Tuning a minibinder against a PIN family toxin

The target is a putative PIN family toxin from a toxin-antitoxin system of Pseudomonadota, possibly a single domain of it: MRVFVDTNVWVSAIASPGLCDGLLKRLFAGHEVLGSELVWRELASVFARKLRFSLQEIALAREMFSEAIQLADVAEPRKDSDARLVAAAVAGGADLFATGDKRLLEWSKSGSMRIVSPRDAWIILFEPQLNR

The starting design is a 63-residue minibinder: KKIVEFAKRMLRFFSDEMRADPKAARKFEKFLEKLDDDVDDEEFKKILKLFRDLLRSIRRARR

The site is mostly helical. The target offers a nonpolar surface built from I14, L24, F28, F53, L60, A61 and M64, alongside the charged D21, K25, E57, E63 and E67. The binder meets it with its first and third helices. Every structure and outcome here comes from computation, and none from experiment. Each variant is made from the running best, initially the starting design, and compared with it. All mutations are in the binder.

1. Does the L48A variant improve binding to the target? Prediction: No, it is a regression. In the binder's third helix, L48 rests against target L60, which alanine hardly reaches. The shorter side chain probably leaves that nonpolar surface less well covered, and the starting design stays.

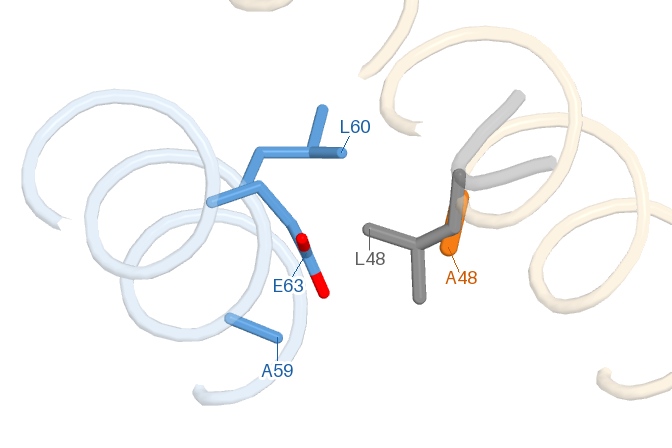
L48A beside target A59, L60 and E63, with the old side chain in gray, the new one in orange and target residues in blue. The close-ups each come from a single predicted structure, whose polar contacts are dashed; only those that persist from model to model count as bonds in the text.

2. Would K1M/M10L tighten or loosen the grip on the target? Prediction: Tighten it, making this the running best. Binder M10 meets target I14, L60 and M64, while leucine here keeps only L60, and the new M1 just grazes target E57. Binder F13 shifts from target A13 and I14 to F28, binder M18 reaches target K25 and A29, and binder S15 loses its hydrogen bond to K25. The first helix may be seating better, but neither mutation can be credited alone.

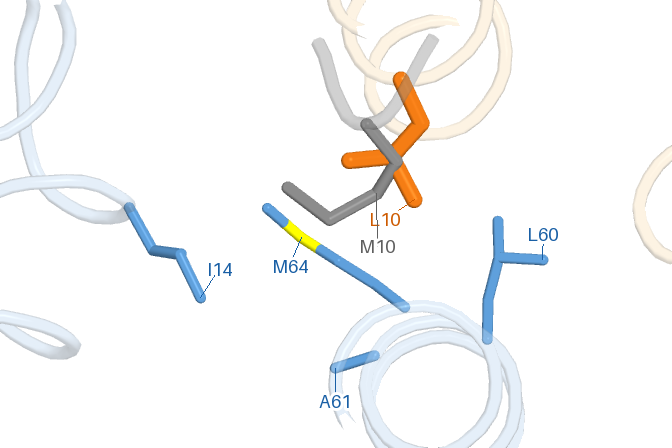
M10L with target I14, L60, A61 and M64.

3. Is R9Y likely to harm binding? Prediction: No, it is likely neutral, and the running best keeps arginine. Binder R9 hydrogen-bonds to the backbone of target A13 and I14. Tyrosine retains the bond to A13 and lies against target I14 and P17, so ring packing may make up for the lost polar contact.

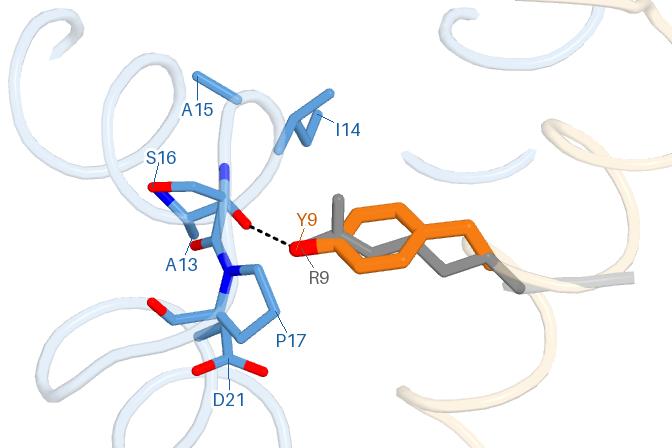
R9Y with target A13, I14, A15, S16, P17 and D21.

4. How does K34S rate: helps, hurts or neutral? Prediction: It helps, and joins the running best. Neither side chain at this second-helix position keeps contact with the target. Elsewhere, binder F13 returns from target F28 to A13, and binder S15 and E17 gain hydrogen bonds to target K25 and the A29 backbone, while other polar links disappear. These distant shifts do not clearly explain the gain.

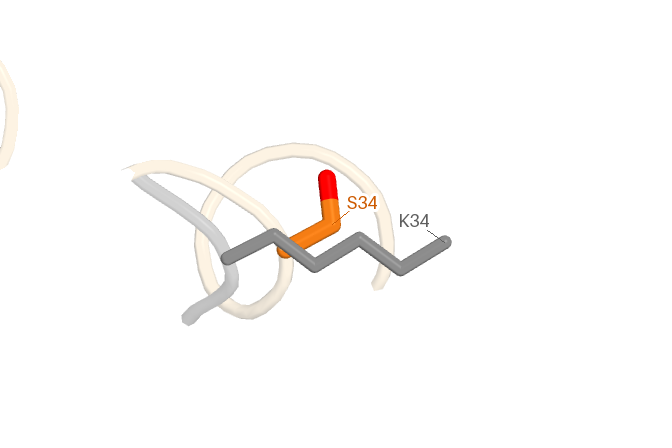
K34S, with no target residue near enough to draw.

5. How does I3L/F28Y/D41Q/R63Q alter the interaction with the target? Prediction: The interaction is enhanced, and all four mutations carry forward. Binder L3 covers target Q56, E57 and L60, as isoleucine does. The binder's new Y28 brushes target L60, while its positions 41 and 63 stay off the interface. Binder L55 picks up target E63 and binder R62 forms a salt bridge with target E67, though some other contacts lapse. A subtly better fit is plausible, with no single mutation identifiable as the cause.

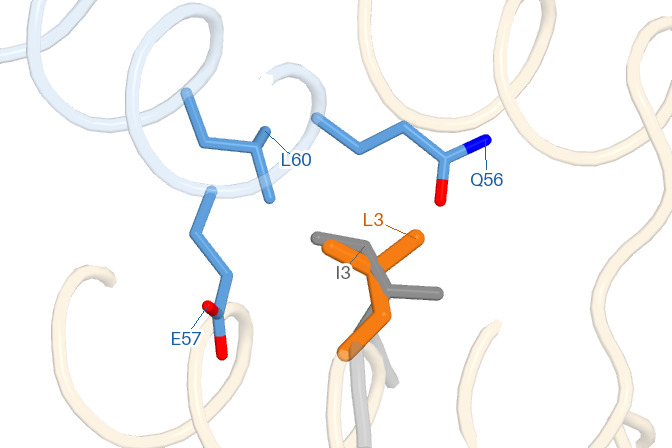
I3L with target Q56, E57 and L60.

6. Is F6L/L10F/R12A/F14M an improvement in binding? Prediction: No, a large regression, so it is set aside. Leucine at binder position 6 gives up target I14 and A61, and methionine at 14 gives up target E67. Binder L10 by now meets target I14, L60, A61 and M64, and phenylalanine adds no new partner; position 12 stays marginal. A new ring at 10 apparently cannot replace those removed at 6 and 14, although the effects are not separable.

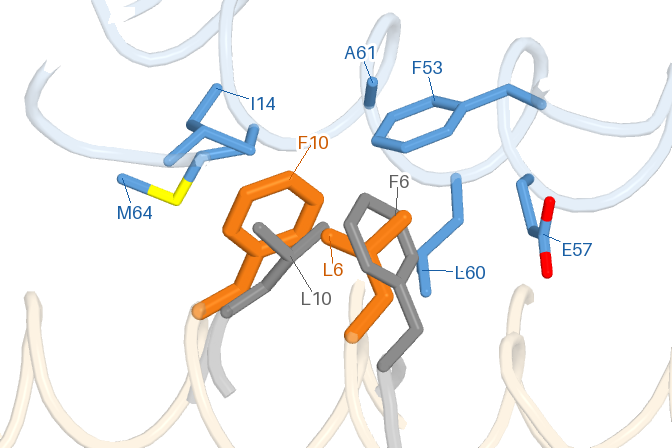
F6L/L10F with target I14, F53, E57, L60, A61 and M64.

7. Would L55K tighten or loosen the binder's hold? Prediction: Loosen it greatly, so leucine stays. Binder L55 lies along target E63 and E67. Lysine forms salt bridges with both and hydrogen-bonds to target S66, which looks attractive. But charged groups must shed water to enter an interface, and that cost, along with the loss of leucine's nonpolar bulk, may outweigh the new bonds.

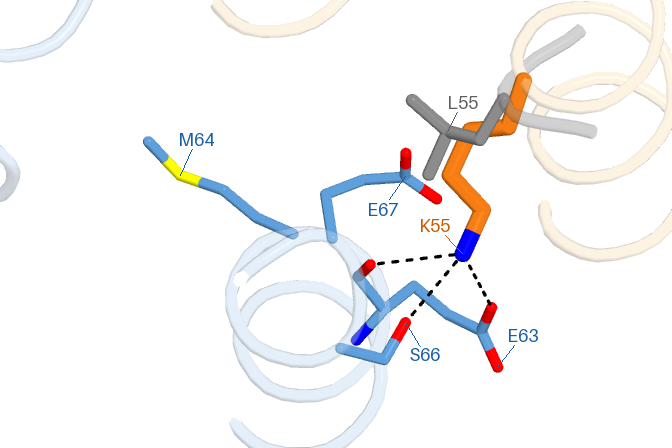
L55K with target E63, M64, S66 and E67.

8. Is E5Q/L48A likely to be harmful to binding? Prediction: Yes, likely harmful, and it is not kept. Binder position 5 has no lasting target contact either way. Binder L48 now covers target A59 and L60, whereas alanine only skims L60 and E63. Since L48A also fares worse alone, lost leucine packing is the likelier cause.

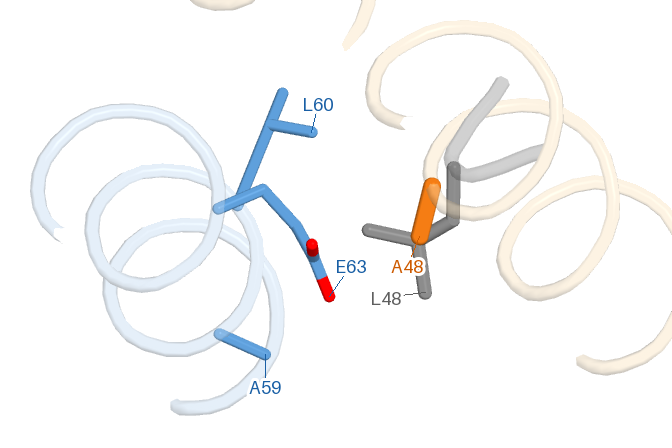
L48A with target A59, L60 and E63.

9. Does R12T/E17L help, hurt or make no difference? Prediction: It hurts, and the running best stands. Binder position 12 remains at the fringe of target K25. Binder E17 leans on target F28 and A29, but leucine keeps only A29, and binder L3 and L10 lose some packing too. A more hydrophobic side chain need not fit better, though either mutation could be responsible.

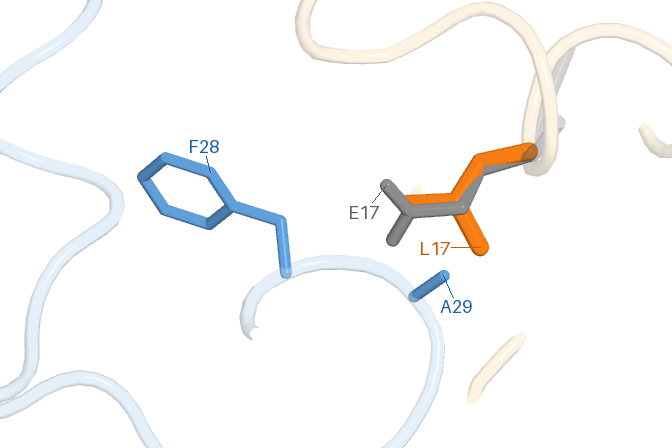
E17L with target F28 and A29.

10. What does K2N do to the interaction? Prediction: It leaves it essentially unaltered, and is not adopted. At this binder loop position, lysine and asparagine alike only graze target E57, so the positive charge seems to contribute little.

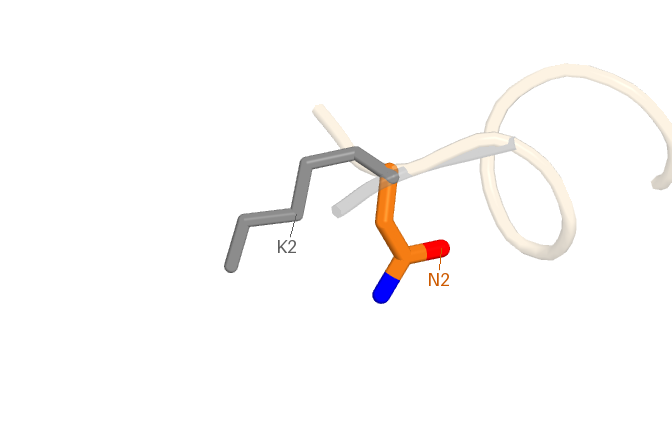
K2N, with no target residue within drawing distance.

11. Does F6Y/R9E improve binding? Prediction: No, it is a severe regression and is dropped. The variant cannot be placed reliably on the target, so only the old contacts offer clues. Binder F6 nestles among target I14, F53, E57, L60 and A61, where an added hydroxyl may be hard to bury. Binder R9 now bonds to the backbone of target A13, I14 and S16 and pairs with target D21. Glutamate cannot donate those hydrogen bonds and would probably repel D21.

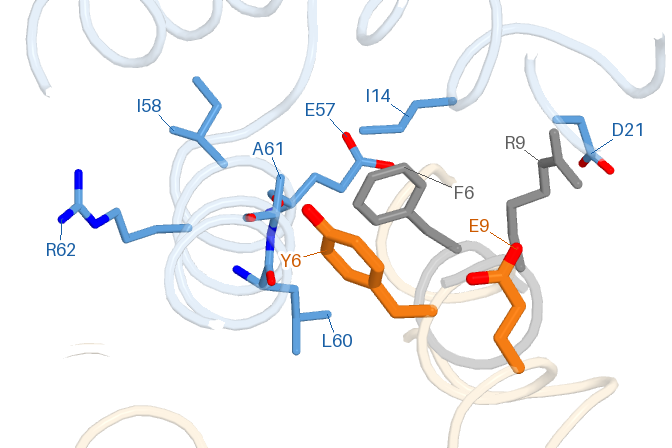
F6Y/R9E laid onto the earlier design's pose, with target residues including I14, D21, E57, L60 and A61.

12. Would F44T/L55K tighten or loosen the grip? Prediction: Loosen it sharply, so neither mutation is kept. In the running best, binder F44 rests on target Q56, and binder L55 on target E63 and E67; the variant yields no trustworthy bound arrangement. L55K is very damaging alone and may suffice here, leaving the effect of F44T unknown.

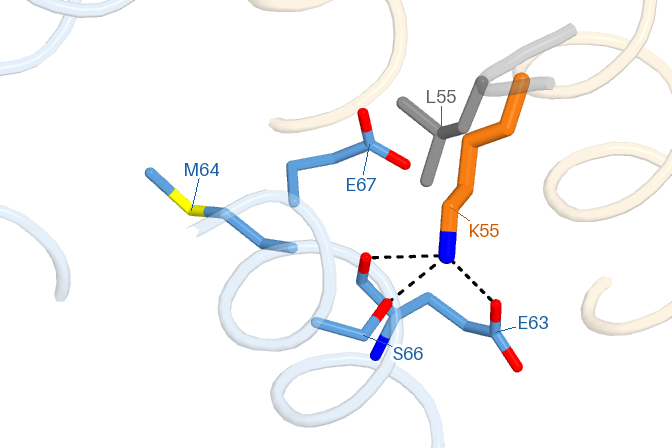
L55K near target E63, M64, S66 and E67.

13. Is R9A/F13V/E17Y/F44N likely to harm binding? Prediction: Yes, likely harmful, and the running best is unchanged. Alanine removes the polar network of binder R9. Binder F13 spans target A13, I14, D21, L24, K25 and M64, whereas valine meets only target F28, and binder N44 scarcely reaches target Q56. The new hydrogen bond from binder Y17 to target E67 appears too little to repay these losses.

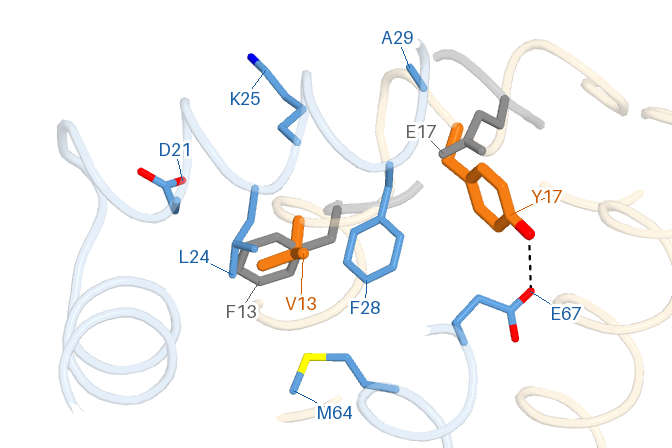
F13V/E17Y with target D21, L24, K25, F28, A29, M64 and E67.

14. How does R59Y rate: helpful, hurtful or neutral? Prediction: It hurts badly, so arginine stays. Binder R59 forms a salt bridge with target E67, which tyrosine merely brushes, and the bridge from binder R62 to E67 goes as well. This single mutation suggests that charge pairing matters at this end of the third helix.

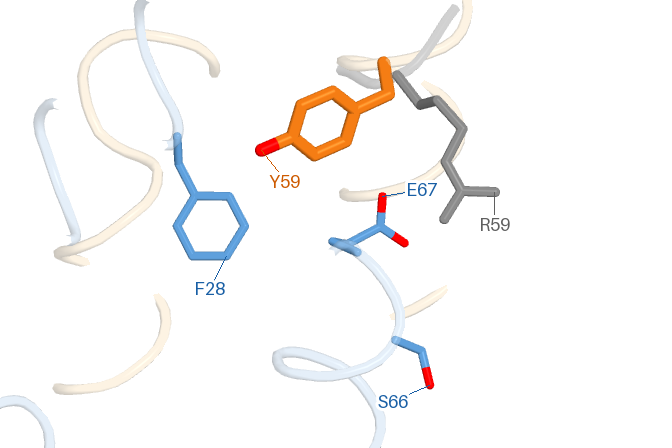
R59Y with target F28, S66 and E67.

15. How does K2H/F13W change the interaction? Prediction: It is greatly diminished, and the variant is discarded. Binder position 2 still only skims target E57. Tryptophan at binder position 13 gives up target K25 but reaches target W10 and F28 and hydrogen-bonds to D21. These contacts do not explain the drop; the larger ring may fit with strain, but it is not tested alone.

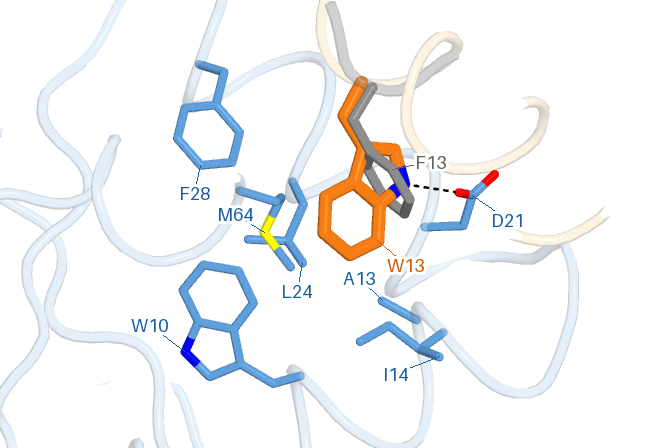
F13W with target W10, A13, I14, D21, L24, F28 and M64.

16. Does L3G/F44Y/F51Q/R59I represent an improvement in binding? Prediction: No, a large regression, and it is not kept. No dependable placement emerges. Glycine removes the side chain that covers target Q56, E57 and L60, and tyrosine alters the ring on Q56. Glutamine replaces the ring against target E63 and M64, and isoleucine cannot form arginine's salt bridge with target E67. Several of these changes may contribute.

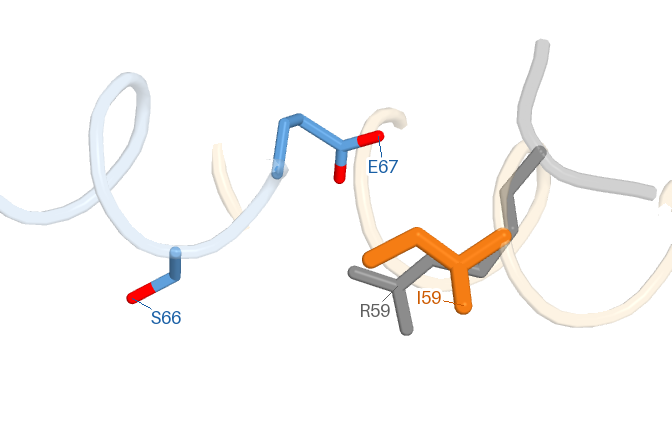
R59I laid onto the earlier design's pose, with target S66 and E67.

The best design overall is variant 5, which carries K1M/I3L/M10L/F28Y/K34S/D41Q/R63Q and is predicted to bind far better than the start.

Its sequence is: MKLVEFAKRLLRFFSDEMRADPKAARKYEKFLESLDDDVDQEEFKKILKLFRDLLRSIRRARQ

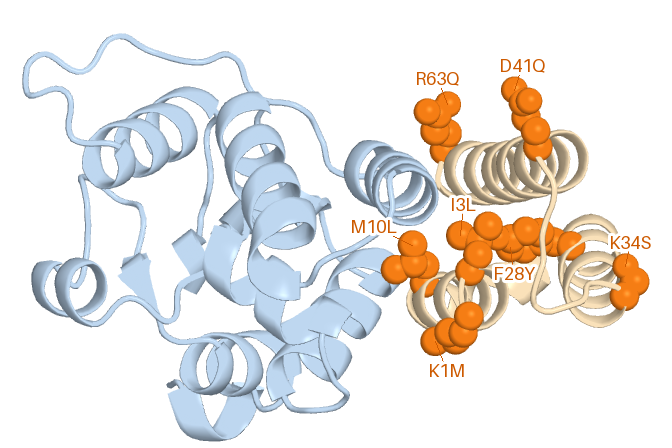
The whole final complex, with the target in pale blue, the binder in pale orange and side chains that differ from the start as orange spheres.

What, then, does this target want from a binder? On the first helix, the predictions favor a ridge of leucines and phenylalanines, L3, F6, L10, F13 and F14, over the target surface around I14, L24, F28, L60 and M64. Support for these comes from combined mutations, so individual preferences are less certain. Binder position 9 suits a hydrogen-bond donor for the target backbone near A13, with arginine and tyrosine doing about equally well.

On the third helix, the predictions favor leucine at 48 against target L60, leucine at 55 along target E63 and E67, and arginine at 59 paired with E67, each supported by a single mutation. Binder F51 adds packing on target M64, and binder R52 and R62 add salt bridges to target E63 and E67 respectively.

The predictions argue against trimming binder L48 to alanine, putting lysine at 55 or giving up the charge at 59. More tentatively, they disfavor an acid at binder position 9 and swapping out the phenylalanines at 6 and 13, even for side chains that offer extra hydrogen bonds.